# Antibody mutations at a mixed polar and hydrophobic site on a ketosteroid isomerase family protein

This site on a ketosteroid isomerase family protein from Alkalicoccobacillus gibsonii posed two chemical problems. Acidic helical residues needed polar partners to replace displaced water, while neighboring aromatic and aliphatic side chains offered nonpolar surface to bury.

Target sequence: MSNSELGITFIYPNNCGNSPKTVKLKELYQSLIAGNLDLLIESVDDEVLWTLIGDSQIKGKQNLIDKVESYSLEQIDSLVIKSIITHGKLGSVSGKFTLKEDTRDVHFSTTFLFSSVSSKSKIIEIDTYIIRGSV

Starting antibody Fv: VH: QVQLQQPGTELVNPGASLKMSCKTSGYSFLYRWIHWVKQTPGQGLEWIGAIVMYNGETSYSQKFKGKATLTTDTSSSTAYMQLSSLTSEDSAVYYCARAYFGPRYYWGQGTSVTVSS VL: QIVLTQSPSSLAVSVGEKVTLSCKSSQSLVDWLFRKNYLAWYQQKSGRSPKLLLHWVSTRDSGVPDRFTGSGSGTDFTLTISSVKAEDLAVYYCQQADVGFATFGGGTKLEIK

Here is the predicted structure of the unmutated complex.
């Protein structure tokens, strides 16, 4: 269990592995729910492409940061990570946000494309899928 | 913790220009919009515009185009607003503010500008 | 650009009365991620900085009394004060923030008496 400045509980399974990209993605989500965008800013390429599947496409680091900060995180009770899977240049994170005043959870799956297999690589593409409801 | 510091008062002559500061501290703000808001007695809150520290991108209210010019100095973590051709209608309190996830803002304490005639 | 229209522009009520303030948006304020509305309410007393009352339509900021409630969705929003107190004398603003834009309604002046 982790505490954040926004009061959001972080729940993470013990069995996701410890590859450099897996640790980076875990730390990225931890920092985001703490209201700290510094790791995200550091991790994404200047020309990053973020596709909110079914909604919009956001190009460029500044636009991505603006969009992330546009969301009010104070309605979130917890972030529950179900899995992080990494292979080569790819990472995938699945989980859900539970809400304080709404019984419908926000389920997500996010795919990350890194610029290389190196641990120093930048994220160049992000695809996010969202489904709301029971289960 | 995030703070925005503004000078308290400015007394200026009609027709002059005034450049006021908004110094930020706390979290990094390089990729954050710094907003500027005018408040006169009886007129409520008027959004002037906003600027991003990192790349200098600006957005202005139509009413304030040509009146206000926003700039930044990344080395000092300071945003600036310059008001030109001051008149008594520019006498107001001017706030800077920074967004905080959603519609919430951190506000400066405001700079009270009096244009003497 | 999104326009917020508040009504009434002013009103005067007695202590203990219920008031309802309206804010209408020219465009839907529903966000993609949470399907919630990006609408805040501020209170400003004479000589003071604006104080956040509610955000995300209905969520009270810390220390805001229960008599302040918010509701609405899409384009139509209300702030309700269930039993007005003398200290509620203020101008009330609705606000939305899009990236790079902040839009305030014109305000509703609440007078007590």
């Amino acid at each position: 269990m982790s505490n954040s400045e926004l009061g959001i509980t972080f729940i993470y399974p013990n069995n996701c592995g410890n590859s450099p990209k897996t640790v980076k993605l875990k730390e990225l989500y931890q920092s985001l729910i703490a209201g700290n965008l510094d790791l995200l800013i550091e991790s994404v390429d200047d020309e990053v492409l973020w596709t909110l599947i079914g909604d919009s496409q956001i190009k460029g680091k500044q636009n991505l940061i603006d969009k992330v900060e546009s969301y009010s995180l104070e309605q979130i009770d917890s972030l529950v990570i179900k899995s992080i899977i990494t292979h080569g240049k790819l990472g995938s994170v699945s989980g859900k946000f539970t809400l304080k005043e709404d019984t419908r959870d926000v389920h997500f799956s996010t795919t990350f494309l890194f610029s290389s297999v190196s641990s120093k690589s930048k994220i160049i593409e992000i695809d996010t899928y969202i489904i709301r409801g029971s289960v | 913790q995030v703070q925005l510091q503004q000078p308290g008062t400015e007394l200026v002559n009609p027709g002059a220009s005034l450049k006021m500061s908004c110094k930020t501290s706390g979290y990094s703000f390089l990729y954050r919009w710094i907003h500027w808001v005018k408040q006169t007695p009886g007129q409520g809150l008027e959004w002037i515009g906003a600027i991003v520290m990192y790349n200098g991108e600006t957005s202005y209210s139509q009413k304030f185009k040509g009146k206000a010019t926003l700039t930044t100095d990344t080395s000092s973590s300071t945003a600036y607003m310059q008001l030109s051709s001051l008149t008594s209608e520019d006498s107001a309190v001017y706030y800077c503010a920074r967004a905080y996830f959603g519609p919430r803002y951190y506000w400066g304490q405001g700079t009270s500008v009096t244009v003497s005639s | 650009q999104i326009v917020l229209t508040q009504s009434p522009s002013s009103l005067a009520v007695s202590v203990g009365e219920k008031v309802t303030l309206s804010c209408k948006s020219s465009q839907s304020l529903v966000d993609w991620l949470f399907r919630k509305n990006y609408l805040a309410w501020y209170q400003q007393k004479s000589g003071r900085s604006p104080k956040l009352l509610l955000h995300w339509v209905s969520t009270r900021d810390s220390g805001v009394p229960d008599r302040f409630t918010g509701s609405g969705s899409g384009t139509d929003f209300t702030l309700t004060i269930s039993s007005v107190k003398a200290e509620d004398l203020a101008v009330y603003y609705c606000q939305q923030a899009d990236v790079g834009f902040a839009t305030f309604g014109g305000g509703t002046k609440l007078e007590i008496k």

All structures and binding outcomes here were predictions, with no affinity measurements behind them. Numbering was sequential along each chain. Each variant was made from, and compared with, the working design, the best one up to that point.

## Heavy-chain alanine 99 to asparagine; light-chain glycine 100 to lysine

These mutations were predicted to boost binding and were kept. Heavy-chain Asn99 lost alanine's marginal contact with target Glu69, while light-chain Lys100 just reached target Asn63 and Asp66. Positive charge may have suited this acidic helix, although neither mutation was tested alone.

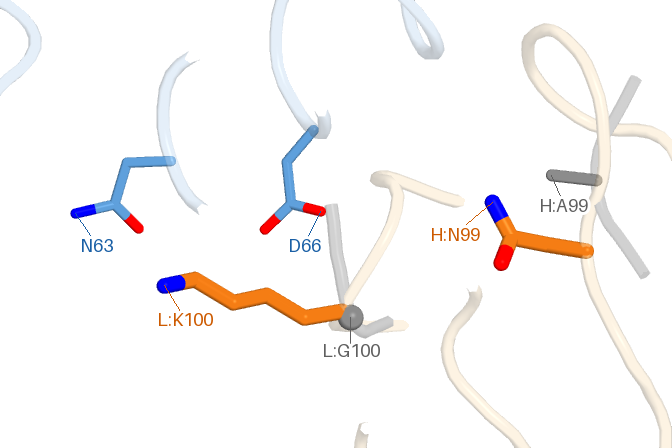
Light-chain glycine 100 to lysine and heavy-chain alanine 99 to asparagine, with old side chains gray, new ones orange, and target Asn63 and Asp66 blue. In every panel, a dashed line is a polar contact in that particular model; a bond that most other predictions lack is treated as absent in the text.

## Heavy-chain tyrosine 54 to asparagine; light-chain lysine 36 to leucine

This variant was predicted to bind more tightly and became the working design. Heavy-chain Tyr54 had hydrogen-bonded to target Asp46 and rested against Gln62; asparagine hydrogen-bonded to Gln62 instead. Light-chain residue 36 shifted from target Leu99 to Gln75. Amide pairing and the removal of a charge beside nonpolar surface were both plausible contributors.

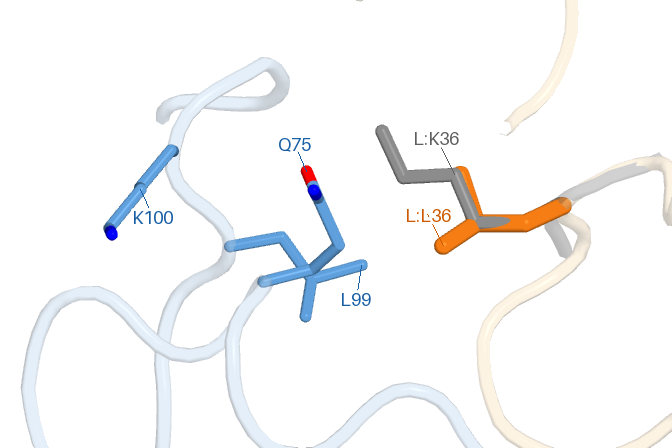
Light-chain lysine 36 to leucine, with target Gln75, Leu99 and Lys100.

## Heavy-chain tyrosine 31 to histidine and asparagine 99 to glycine; light-chain aspartate 98 to asparagine

The combination was computed to be unfavorable. Heavy-chain Tyr31 had lain against target Ile41, Lys61 and Gln62, whereas histidine only grazed Glu74 in a shifted pose. The other mutated positions lost faint contacts, and hydrogen bonds to target Gln62 and Asp66 disappeared, suggesting a loosened heavy-chain anchor.

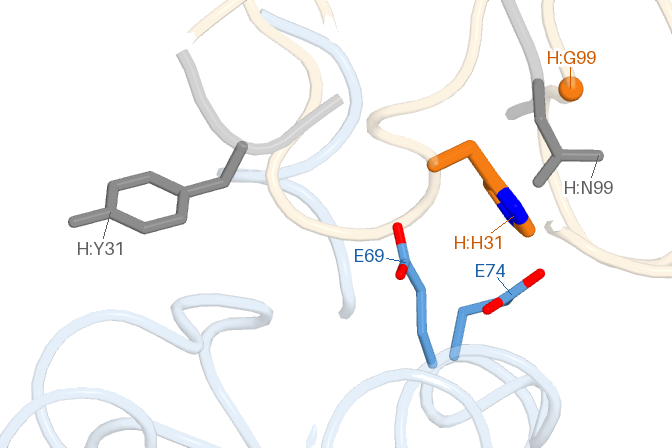
Heavy-chain tyrosine 31 to histidine and asparagine 99 to glycine, with target Glu69 and Glu74 and the old binder overlaid on the new pose.

## Heavy-chain leucine 30 to serine and tyrosine 100 to phenylalanine

Predicted binding was essentially unchanged, so neither mutation was kept. Both positions only skimmed the target before and after. Heavy-chain Asn55 replaced Asn54 in hydrogen-bonding to target Gln62, perhaps an even exchange.

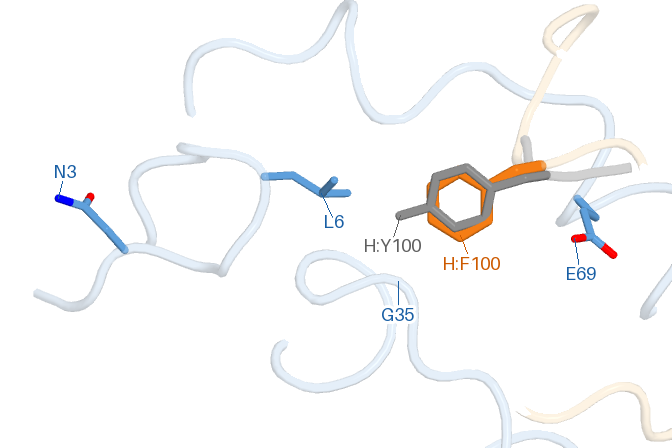
Heavy-chain tyrosine 100 to phenylalanine, with target residues including Gly35 and Glu69.

## Heavy-chain phenylalanine 101 to valine; light-chain aspartate 31 to tyrosine

This pair was computed to be neutral and was set aside. The smaller heavy-chain Val101 touched target Glu74 in place of Gly35, Leu37, Glu69 and Leu73. Light-chain residue 31 moved from target Tyr71 to Leu99. New contacts between light-chain Trp56 and target Glu74 may have offset the losses.

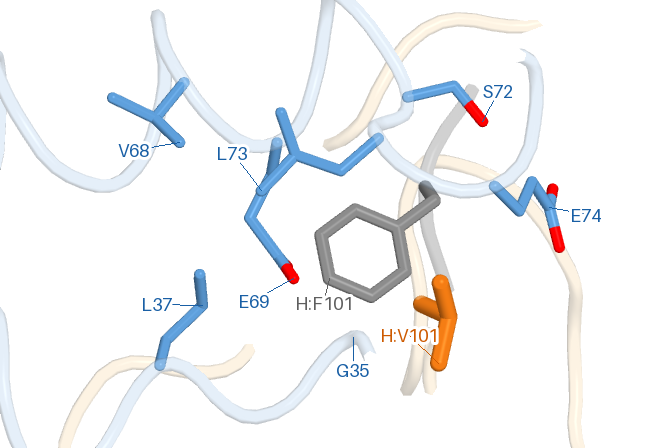
Heavy-chain phenylalanine 101 to valine, with target residues including Leu37, Glu69, Leu73 and Glu74.

## Light-chain aspartate 31 to glutamate

This single mutation was predicted to boost binding and was carried forward. Both acids lay against target Tyr71, so local contacts did not explain the gain. Elsewhere, heavy-chain Arg98 formed a salt bridge with target Glu69, a possible indirect benefit.

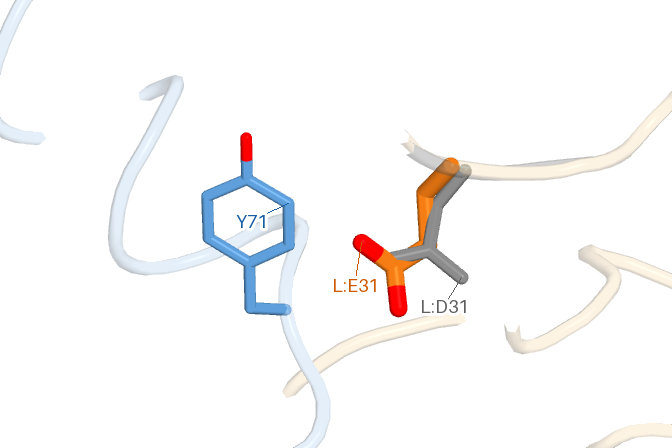
Light-chain aspartate 31 to glutamate, with target Tyr71.

## Heavy-chain glycine 56 to aspartate

No appreciable change in binding was predicted, and glycine stayed. Neither residue made lasting contact with the target, which probably left the added charge in solvent.

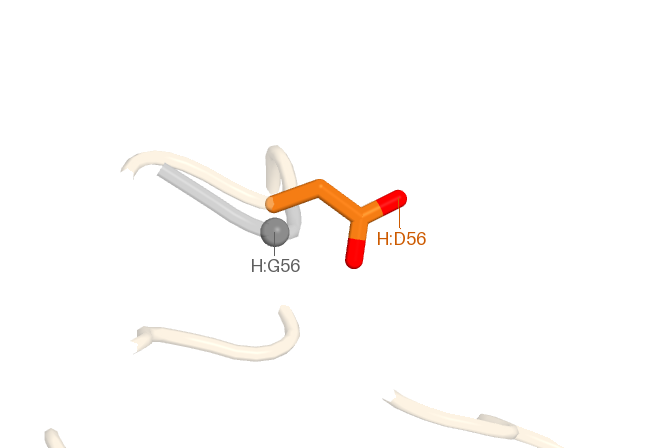
Heavy-chain glycine 56 to aspartate, with no target residue near enough to draw.

## Heavy-chain glutamate 57 to glycine; light-chain leucine 29 to arginine

The variant was predicted to bind about as well as the working design and was not adopted. Neither position engaged the target before or after. Light-chain Trp32 gained target Trp50 and a hydrogen bond to the Lys67 backbone but left Asp55, apparently without net benefit.

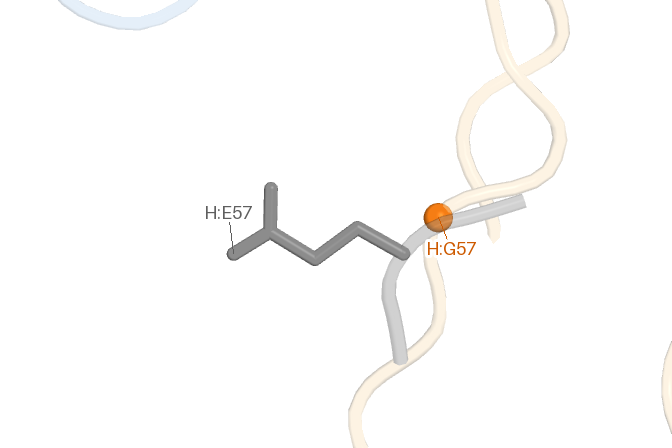
Heavy-chain glutamate 57 to glycine, with no target residue within drawing range.

## Heavy-chain arginine 32 to asparagine and glycine 102 to aspartate; light-chain glutamate 31 to tyrosine

Together, these were predicted to diminish binding sharply. No reliable pose emerged, leaving the new contacts unknown. Heavy-chain Arg32 had formed a salt bridge with target Glu69, and heavy-chain Gly102 a backbone hydrogen bond to the same residue. Removing a cation and adding an anion there probably worsened the charge match.

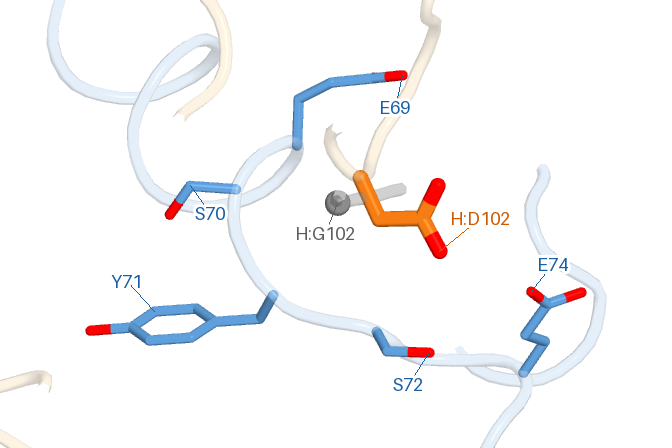
Heavy-chain glycine 102 to aspartate, overlaid on the earlier pose, with target residues including Glu69, Ser70 and Glu74.

## Heavy-chain tryptophan 33 to valine and tyrosine 100 to phenylalanine; light-chain glutamate 31 to aspartate

This set was computed to be strongly unfavorable. Heavy-chain Trp33 had covered and hydrogen-bonded to target Asp66; valine, lacking a side-chain donor, scarcely reached it. That loss was the likeliest cause, since heavy-chain Phe100 had been tolerated earlier and light-chain Asp31 still touched target Tyr71. A new salt bridge from light-chain Lys100 to target Asp66 did not compensate.

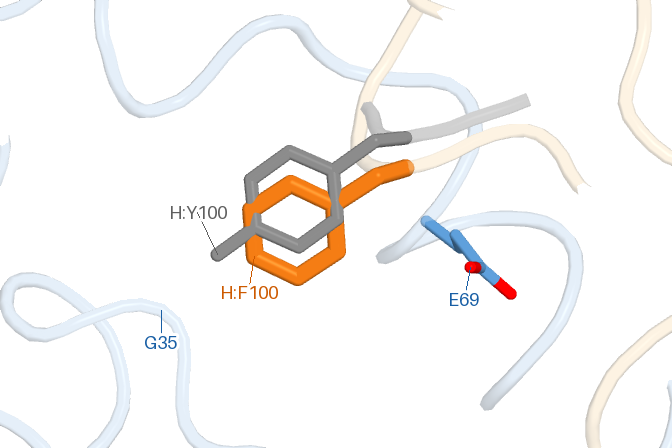
Heavy-chain tyrosine 100 to phenylalanine, with target Gly35 and Glu69.

## Heavy-chain tyrosine 31 to glutamate; light-chain aspartate 98 to glycine and lysine 100 to phenylalanine

The resulting antibody was predicted to bind far more weakly. Heavy-chain Glu31 kept none of tyrosine's contacts with target Ile41, Lys61 and Gln62. Light-chain Gly98 lost a faint contact with target Ser70, and light-chain Phe100 brushed target Asp66 without a complementary charge. Lost aromatic packing and lost positive charge could both have mattered.

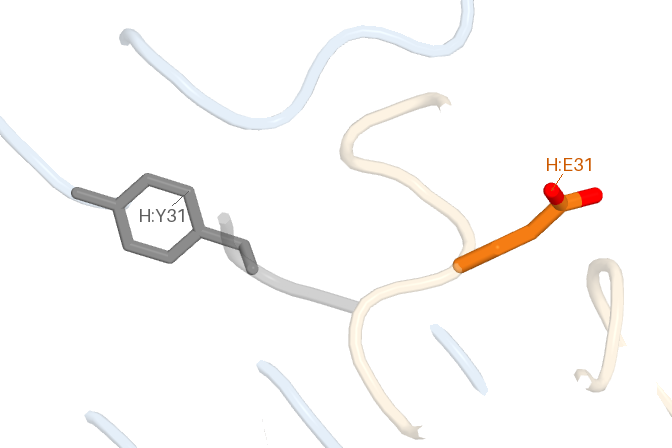
Heavy-chain tyrosine 31 to glutamate, with the old binder overlaid on the new pose and no target residue close enough to draw.

## Heavy-chain asparagine 54 to tyrosine; light-chain valine 99 to proline

These mutations were predicted to diminish binding. Heavy-chain Tyr54 regained its hydrogen bond to target Asp46 but only packed against Gln62. Light-chain Pro99 retained valine's contacts with target Asp66 and Ser70 but not Glu69, which also lost its salt bridge to heavy-chain Arg98. The mutations' effects could not be separated.

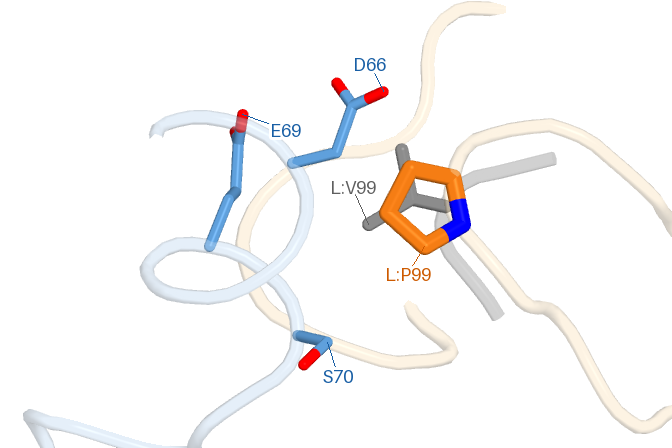
Light-chain valine 99 to proline, with target Asp66, Glu69 and Ser70.

## Heavy-chain glycine 102 to arginine; light-chain glutamate 31 to tyrosine

Weaker binding was predicted for this variant. Heavy-chain Arg102 hydrogen-bonded to the target Ser70 backbone, replacing glycine's bond to Glu69, while light-chain Tyr38 lost its own bond to that serine. Light-chain Tyr31 left target Tyr71. Arginine's bulk may have outweighed any benefit from its charge.

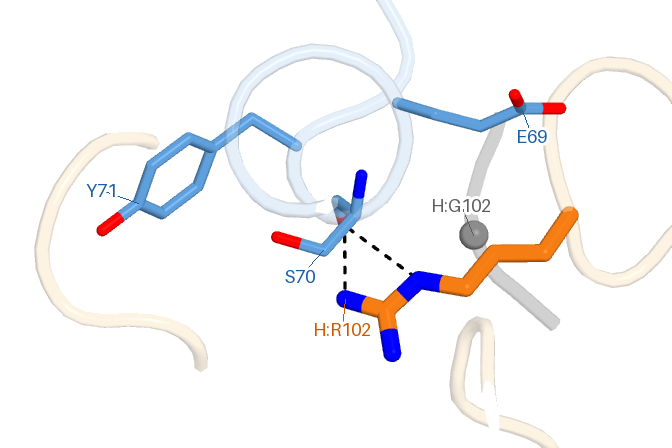
Heavy-chain glycine 102 to arginine, with target Glu69, Ser70 and Tyr71.

## Heavy-chain serine 28 to aspartate; light-chain leucine 29 to arginine and glutamate 31 to aspartate

The combination was computed to be favorable and was kept. Light-chain Asp31 stayed against target Tyr71 and added hydrogen bonds to the backbone and side chain of Ser72. Light-chain Arg29 made no lasting contact, although light-chain Trp32 again gained target Trp50 and Lys67. Previously uninvolved, heavy-chain residue 28 now placed a like charge near target Asp38. The Ser72 bonds may have helped, but glutamate's earlier advantage suggested that context mattered.

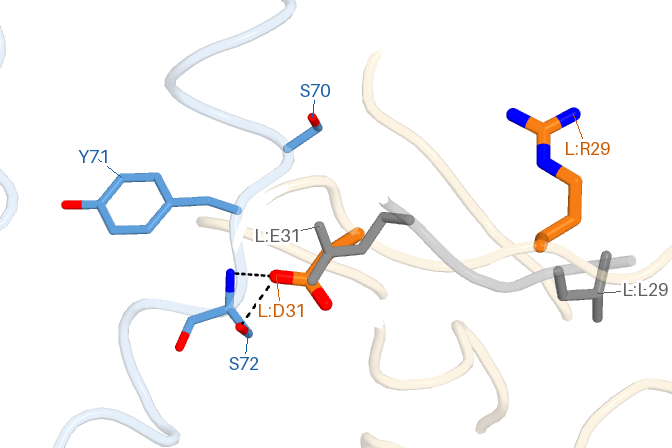
Light-chain glutamate 31 to aspartate and leucine 29 to arginine, with target Ser70, Tyr71 and Ser72.

## The final design and the site's preferences

That variant was the best overall, predicted to bind far more tightly than the starting antibody, with a confidently modelled interface. It carried new residues at six positions: heavy-chain Asp28, Asn54 and Asn99, and light-chain Arg29, Leu36 and Lys100.

Final sequence: VH: QVQLQQPGTELVNPGASLKMSCKTSGYDFLYRWIHWVKQTPGQGLEWIGAIVMNNGETSYSQKFKGKATLTTDTSSSTAYMQLSSLTSEDSAVYYCARNYFGPRYYWGQGTSVTVSS VL: QIVLTQSPSSLAVSVGEKVTLSCKSSQSRVDWLFRLNYLAWYQQKSGRSPKLLLHWVSTRDSGVPDRFTGSGSGTDFTLTISSVKAEDLAVYYCQQADVKFATFGGGTKLEIK

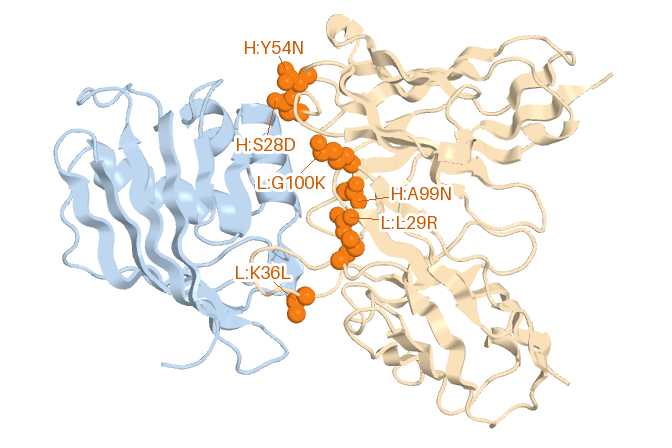
The final complex, with the target pale blue, the binder pale orange and side chains differing from the start as orange spheres.

The predictions favored donors and cations facing the acidic helix: heavy-chain Trp33 at target Asp66, and heavy-chain Arg32 and Arg104 at target Glu69 and Glu74. Near target Gln62, they favored an aromatic ring at heavy-chain 31 and an amide at heavy-chain 54. Light-chain Trp32, Leu33 and Phe34, never mutated, covered the hydrophobic patch formed by target Trp50, Tyr71, Ile76, Phe97 and Val106. An acid suited light-chain 31, beside target Tyr71.

Variants that replaced heavy-chain Tyr31, Arg32, Trp33 or Gly102, or put proline at light-chain 99, were all predicted to bind more weakly. Although each carried other mutations, the predictions favored avoiding these changes, especially added negative charge near target Glu69.